Researcher: The target is nitrogen fixation nifHD region GlnB-like protein 1 from Methanothermococcus thermolithotrophicus. Its site combines hydrophobic strand residues, lysines and neighbouring loops.

Target: MKMIKAIVRPDKVDDIVDSLENAGYPAFTKINSVGRGKQGGLKVGEIFYDELPKTILLIAVNDDEVDEVVGLIKSSASTGNFGDGKIFIQPITEAYTIRTGETGI

Starting 94-residue minibinder: GKVVIITLSKEHAEVLRKLLDAAEAGDLTAFDNYVNSFSPEEQEIVEELYEISFALANTNESKGVFYGGEIEVKLSWDEVDDLYDYILMWRVSQ

Predicted structure:
Amino acid sequence: MKMIKAIVRPDKVDDIVDSLENAGYPAFTKINSVGRGKQGGLKVGEIFYDELPKTILLIAVNDDEVDEVVGLIKSSASTGNFGDGKIFIQPITEAYTIRTGETGI
Amino acid sequence: GKVVIITLSKEHAEVLRKLLDAAEAGDLTAFDNYVNSFSPEEQEIVEELYEISFALANTNESKGVFYGGEIEVKLSWDEVDDLYDYILMWRVSQ
């Protein structure tokens, strides 16, 4: 099992989610990360930056699903410019479904 | 590609090099463990470097002087992106 952690442009999230859903991956968690303020702005010294943050998508997948999901995110999220983001892939040691108590995804 | 030239304090430049070397390995868990081992003062510098990387990425400015800096540092835009992305992931893991 792997956790895919994708840092993406906020305006690409809908396209990414649609691509994932159409391929059978409708489950994800979205984190809207901002600077220290978390309200869509960042102060650096005396300067305020009223810029939109990146969005973090968390997607738990089985090992055999990683390449497909990474490919879908890359194709949906890329503009070819710096700041497109990054995909991290980390192992999940254990997962439990709260409703059933079952292990796995 | 284009380069970014910033001026930092000695302390910020030292921590910046540590972060970029750790990010080059491409292991997010190892990066988080490394930063978690930093002193509180060094971790504050990590937060300040996050703010600098955010500012550079959002303004597309290729120059800046930060925190009363005297040390000139040359970064690629890939290094600015790595600095931002890795520190962001460390921050959300706290």

Modeller: The structures and outcomes here come from computation, not experiment. Binder helix 4 covers target Ile7, Ile56 and Phe88, while helix 3 pairs with target Arg36. Each variant is compared with the baseline, the best design so far. Residues are the binder's unless I say target.

Researcher: What do glutamate 48 to glutamine and glutamate 51 to aspartate do?

Modeller: Predicted affinity holds level, so the baseline stays. Position 48 still only grazes target Arg36. In a shifted pose, the shorter Asp51 keeps the salt bridge to that arginine and adds a backbone hydrogen bond to target Tyr49.

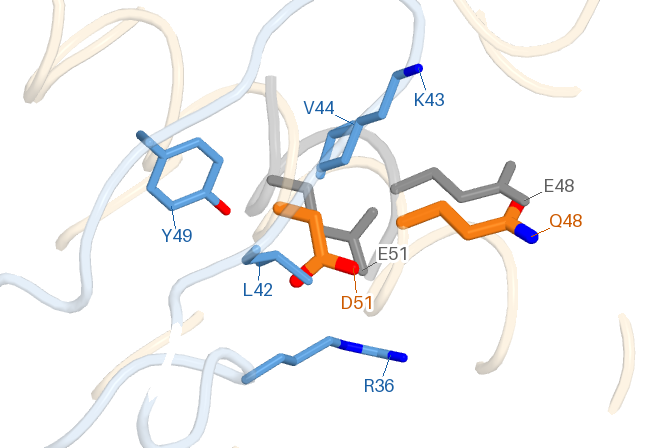
Positions 48 and 51 change from glutamate (gray) to glutamine and aspartate (orange) near target Arg36, Val44 and Tyr49 (blue). Here and below, any dashes link polar atoms that lie close in one sampled model; a bond that most other predictions lack is treated as absent in the text.

Researcher: And tryptophan 77 to proline with valine 92 to alanine?

Modeller: The score is about the same. Proline rests against target Phe82 as tryptophan does, while the smaller Ala92 hardly reaches target Ile56.

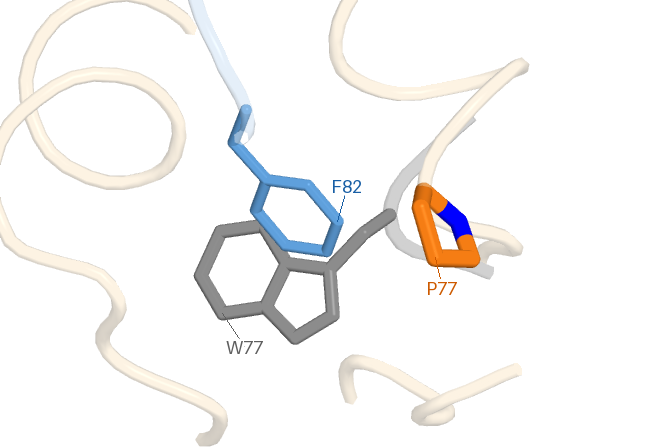
Tryptophan 77 to proline, beside target Phe82.

Researcher: Tyrosine 84 to phenylalanine?

Modeller: No predicted change. Without its hydroxyl, the ring still lies against target Lys54 and adds target Leu52 and Pro53, but Phe66 and Val92 lose their packing.

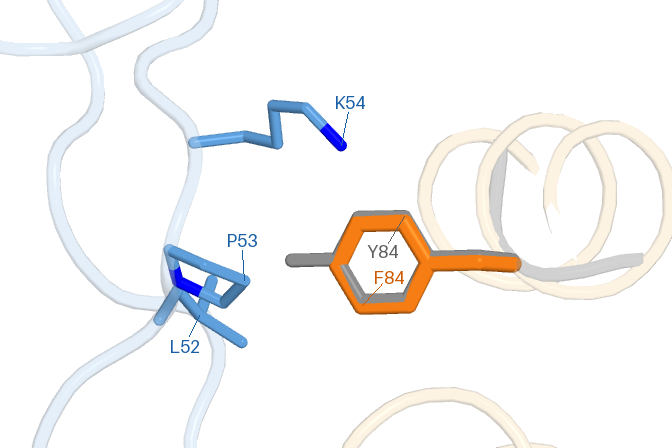
Tyrosine 84 to phenylalanine, with target Leu52, Pro53 and Lys54.

Researcher: Glutamate 47 to arginine and asparagine 58 to glycine?

Modeller: The modelled interaction is comparable, though the pose moves. Arg47 gives up a faint contact with target Arg36, perhaps through charge repulsion. Position 58 skims target Leu52 either way.

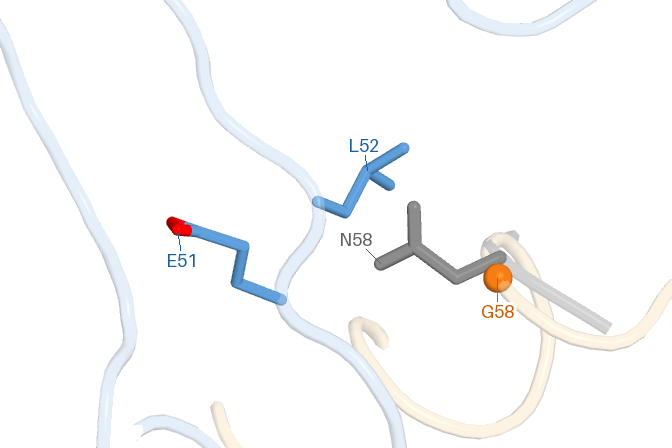
Asparagine 58 to glycine, near target Glu51 and Leu52.

Researcher: What about alanine 55 to leucine with tyrosine 84 to aspartate?

Modeller: Predicted affinity falls. In the baseline, Ala55 brushes target Val44 and Tyr49, and Tyr84 leans on target Lys54. The variant cannot be placed reliably, so its contacts offer no explanation.

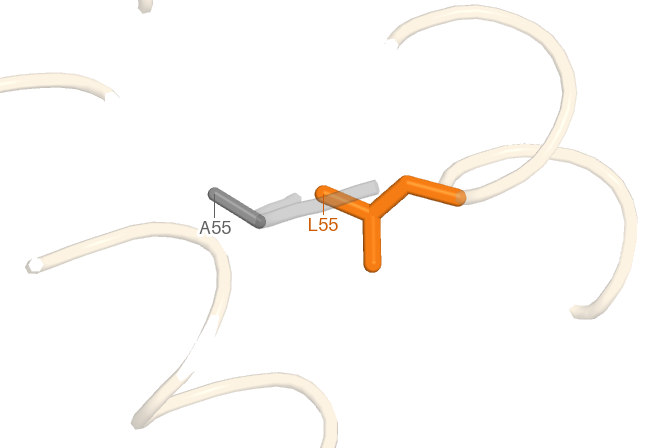
Alanine 55 to leucine, with the old binder laid onto the new pose.

Researcher: Phenylalanine 54 to serine, asparagine 58 to glycine and glycine 64 to threonine?

Modeller: A predicted gain, and this becomes the baseline. Where Phe54 only grazes target Glu51, Ser54 sits against it and forms a backbone-to-backbone hydrogen bond with target Leu52. Tyr84 also bonds to that leucine's backbone. Gly58 stays marginal and Thr64 makes no lasting contact. A smaller residue 54 may let the backbones approach, but no swap is isolated.

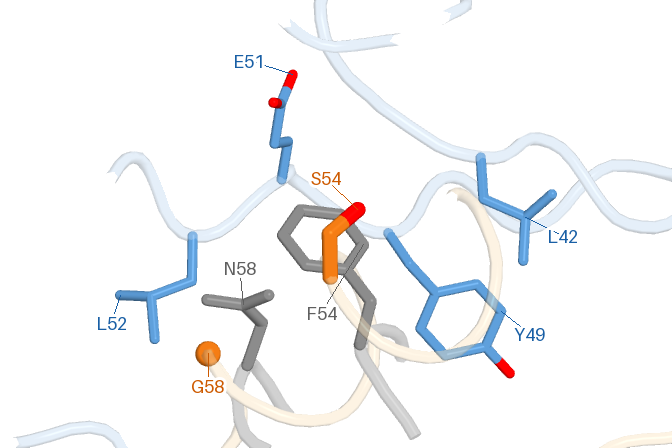
Phenylalanine 54 to serine and asparagine 58 to glycine, near target Tyr49, Glu51 and Leu52.

Researcher: Leucine 28 to isoleucine, tyrosine 50 to methionine and alanine 55 to histidine?

Modeller: They roughly tie with the baseline by the score. Ile28 keeps target Phe88 and Gln90, and Met50 loses tyrosine's faint loop contacts. His55 adds hydrogen bonds to the target backbone from Tyr49 to Glu51, possibly offset by losing Ser54's backbone bond and some packing on target Ile56.

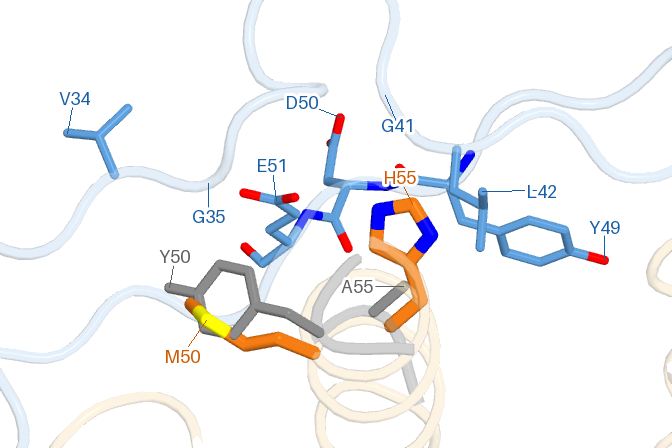
Alanine 55 to histidine and tyrosine 50 to methionine, near target Val34, Leu42 and Tyr49.

Researcher: Alanine 22 to valine, alanine 55 to glutamate and valine 65 to leucine?

Modeller: Predicted affinity hardly moves. Position 22 stays off the interface, Glu55 keeps alanine's contacts with target Leu42 and Tyr49, and Leu65 retains target Val44 while also reaching that tyrosine.

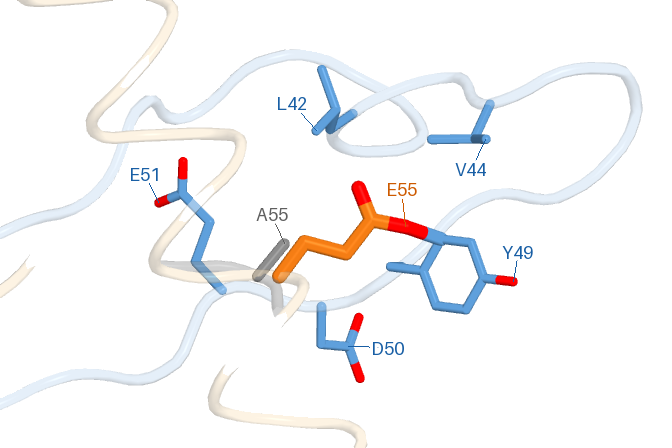
Alanine 55 to glutamate, with target Leu42 and Tyr49.

Researcher: Phenylalanine 66 to threonine?

Modeller: Neither a predicted gain nor a loss. Both side chains merely brush target Val44, suggesting the ring contributes little.

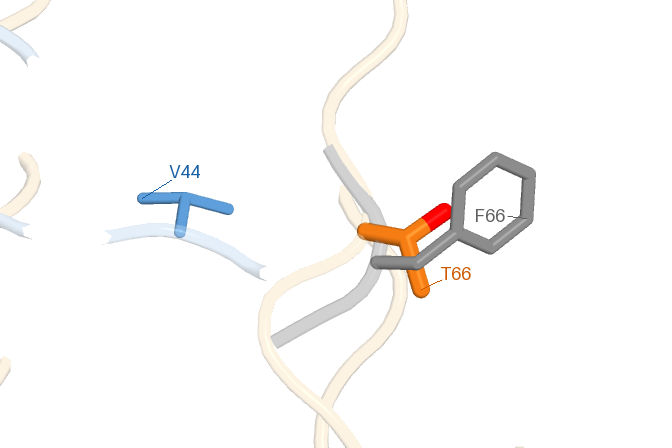
Phenylalanine 66 to threonine, beside target Val44.

Researcher: And tryptophan 77 to proline alone?

Modeller: The modelled interaction gets much stronger, and the swap joins the baseline. Position 77 still meets target Phe82, now joined by Asp78, and Tyr50 gains a hydrogen bond to the backbone of target Val34. Proline's rigid ring may settle this end of helix 4. Its earlier neutral showing involves Ala92 and a different baseline, either of which could mask the benefit.

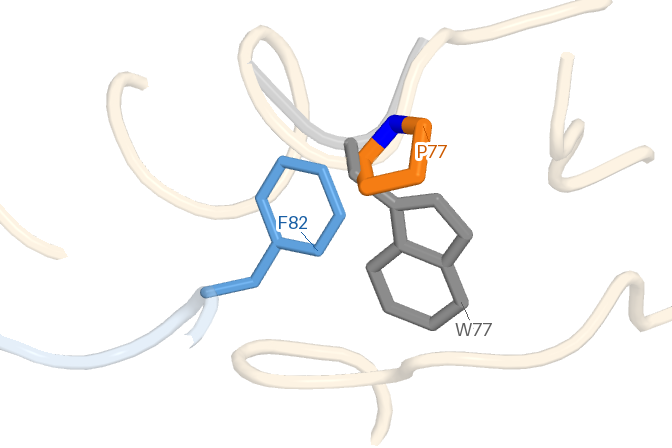
Tryptophan 77 to proline, next to target Phe82.

Researcher: Leucine 28 to glutamate?

Modeller: A large predicted loss. Leucine lies against target Phe88 and Gln90. Glutamate keeps touching the former, hydrogen-bonds to the latter and forms a salt bridge with target Lys5. However, Glu44's salt bridge and Tyr50's backbone bond disappear. Stripping water from a charge beside an aromatic ring probably costs more than the new bonds repay.

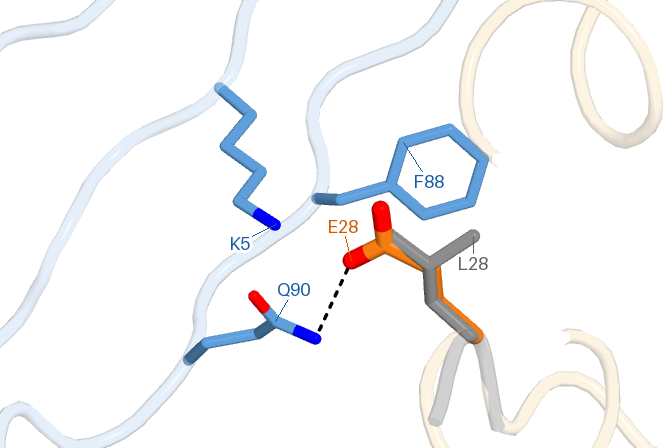
Leucine 28 to glutamate, among target Lys5, Phe88 and Gln90.

Researcher: Valine 65 to isoleucine with arginine 91 to lysine?

Modeller: Predicted affinity is steady. Both swaps are conservative: Ile65 stays on target Tyr49, and Lys91 rests against target Val34 where arginine hydrogen-bonds to its backbone.

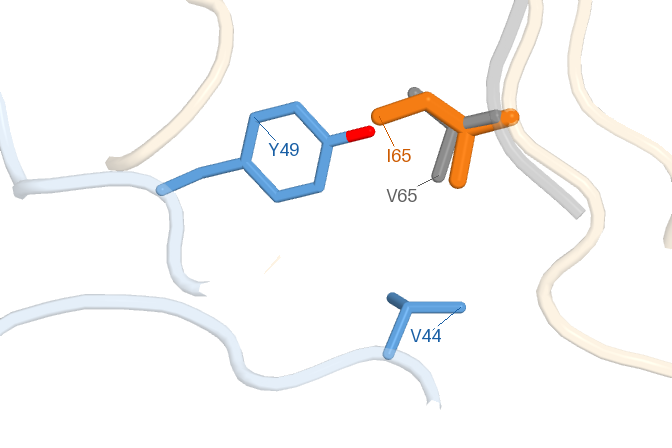
Valine 65 to isoleucine, near target Val44 and Tyr49.

Researcher: Phenylalanine 66 to serine?

Modeller: Equivalent by the score. Serine, like phenylalanine and threonine, only skims target Val44, so this position appears tolerant.

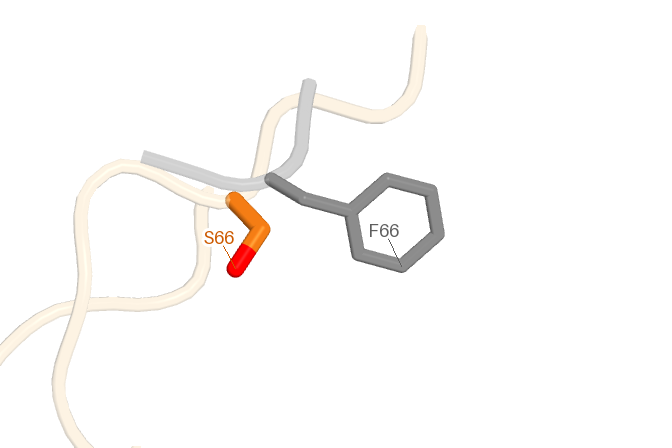
Phenylalanine 66 to serine, with no target residue close enough to draw.

Researcher: Glutamate 48 to glutamine and tyrosine 50 to phenylalanine?

Modeller: The modelled interaction gets weaker. Gln48 loses a faint contact with target Arg36, and Glu44 loses its salt bridge there. Phe50 still covers target Gly35, but the bond to the backbone of target Val34 is gone. The missing hydroxyl is a plausible cause, though not separated from the other swap.

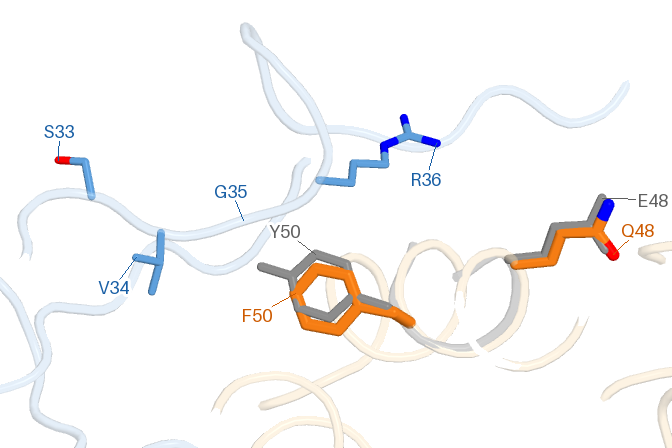
Tyrosine 50 to phenylalanine and glutamate 48 to glutamine, along target Ser33 to Arg36.

Researcher: Threonine 64 to serine with aspartate 78 to phenylalanine?

Modeller: The prediction is essentially unchanged. Position 64 remains at the fringe of target Tyr49. Phe78 touches target Phe82 less than aspartate does, so a nearby ring does not guarantee aromatic packing.

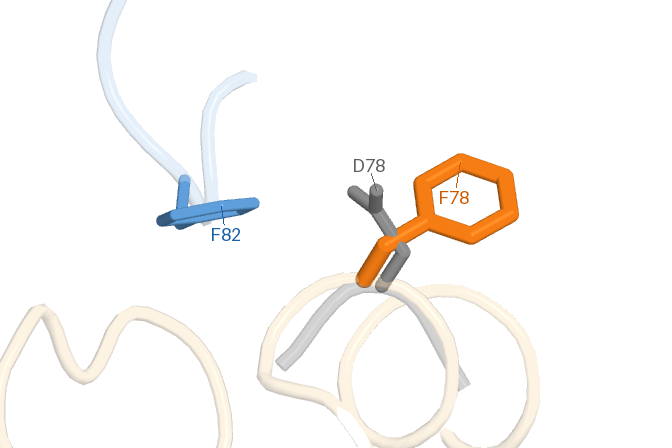
Aspartate 78 to phenylalanine, beside target Phe82.

Researcher: Lysine 2 to leucine and aspartate 32 to glutamate?

Modeller: This variant is slightly superior by the score and becomes the baseline. Neither old residue makes lasting contact, whereas Leu2 just reaches target Phe82 and Glu32 brushes target Gln90. Such light contacts explain little.

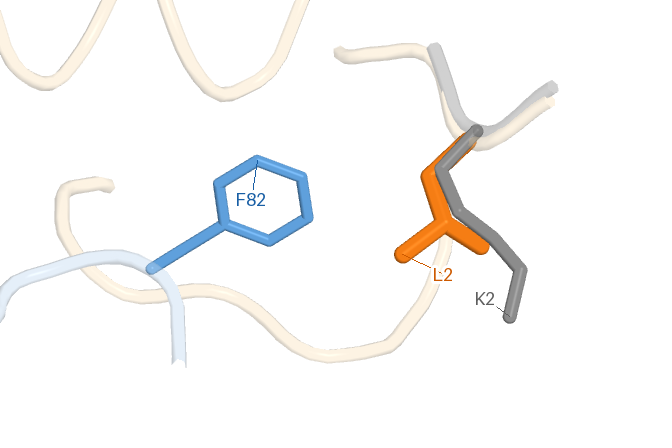
Lysine 2 to leucine, near target Phe82.

Researcher: Tyrosine 67 to leucine, proline 77 to leucine and aspartate 78 to isoleucine?

Modeller: Predicted affinity falls sharply. Position 67 moves from target Leu42 to target Val44, while positions 77 and 78 still meet target Phe82. Losing proline's rigidity may matter, but the swaps cannot be disentangled.

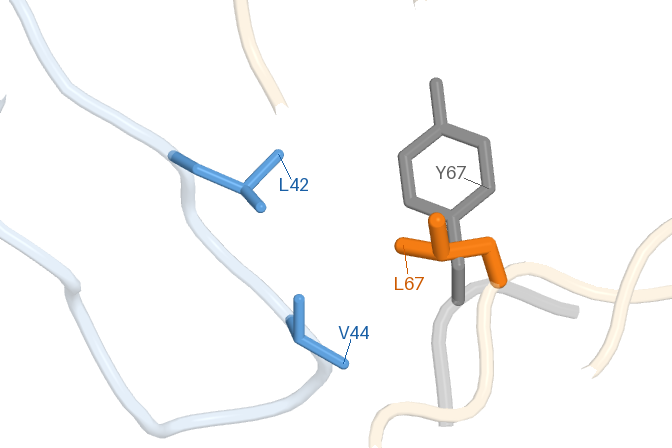
Tyrosine 67 to leucine, with target Leu42 and Val44.

Researcher: Tyrosine 50 to tryptophan and valine 92 to methionine?

Modeller: Far inferior by the score. Trp50 lies against target Val34 and Gly35 without tyrosine's backbone bond, and Met92 keeps target Ile56 but loses target Ile31. Either bulkier residue might fit poorly.

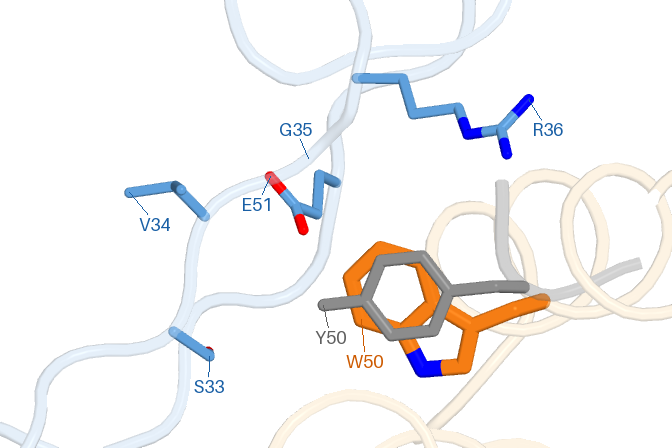
Tyrosine 50 to tryptophan, near target Val34, Gly35 and Arg36.

Researcher: Which design ranks highest overall?

Modeller: The one carrying Leu2, Glu32, Ser54, Gly58, Thr64 and Pro77. It shows a large predicted gain over the start, with a confidently modelled interface.

Its sequence: GLVVIITLSKEHAEVLRKLLDAAEAGDLTAFENYVNSFSPEEQEIVEELYEISSALAGTNESKTVFYGGEIEVKLSPDEVDDLYDYILMWRVSQ

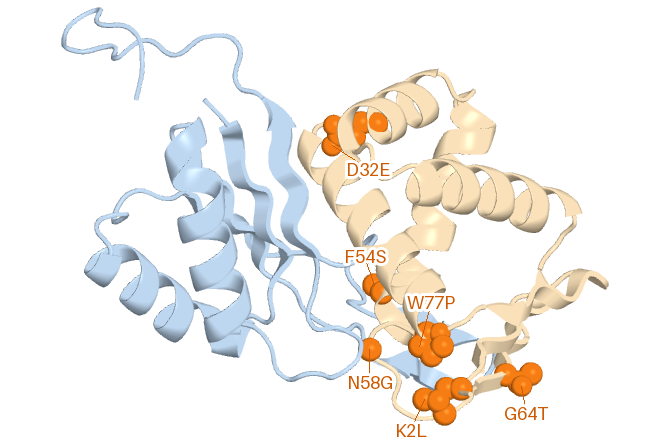
The final complex, with the target pale blue, the binder pale orange and side chains that differ from the start as orange spheres.

Researcher: So what does this target want from a binder?

Modeller: The predictions favor hydrophobic Leu88, Met89 and Val92 over the patch around target Ile7 and Ile56, with Leu28 and Tyr86 on target Phe88. Acidic Glu44 and Asp82 pair with target Arg36 and Lys86 respectively. Several of these positions are never varied, so their roles rest on contacts alone.

At the target's loops, the predictions favor rigid Pro77 beside target Phe82, small Ser54 and aromatic Tyr84 against target Leu52, and Tyr50 bonding to the backbone of target Val34. Positions 65 and 66 tolerate the swaps tried. The clearest thing to avoid is glutamate at 28. Combined swaps also caution against replacing Pro77, replacing Tyr50 once its hydrogen bond forms, or pairing Leu55 with Asp84.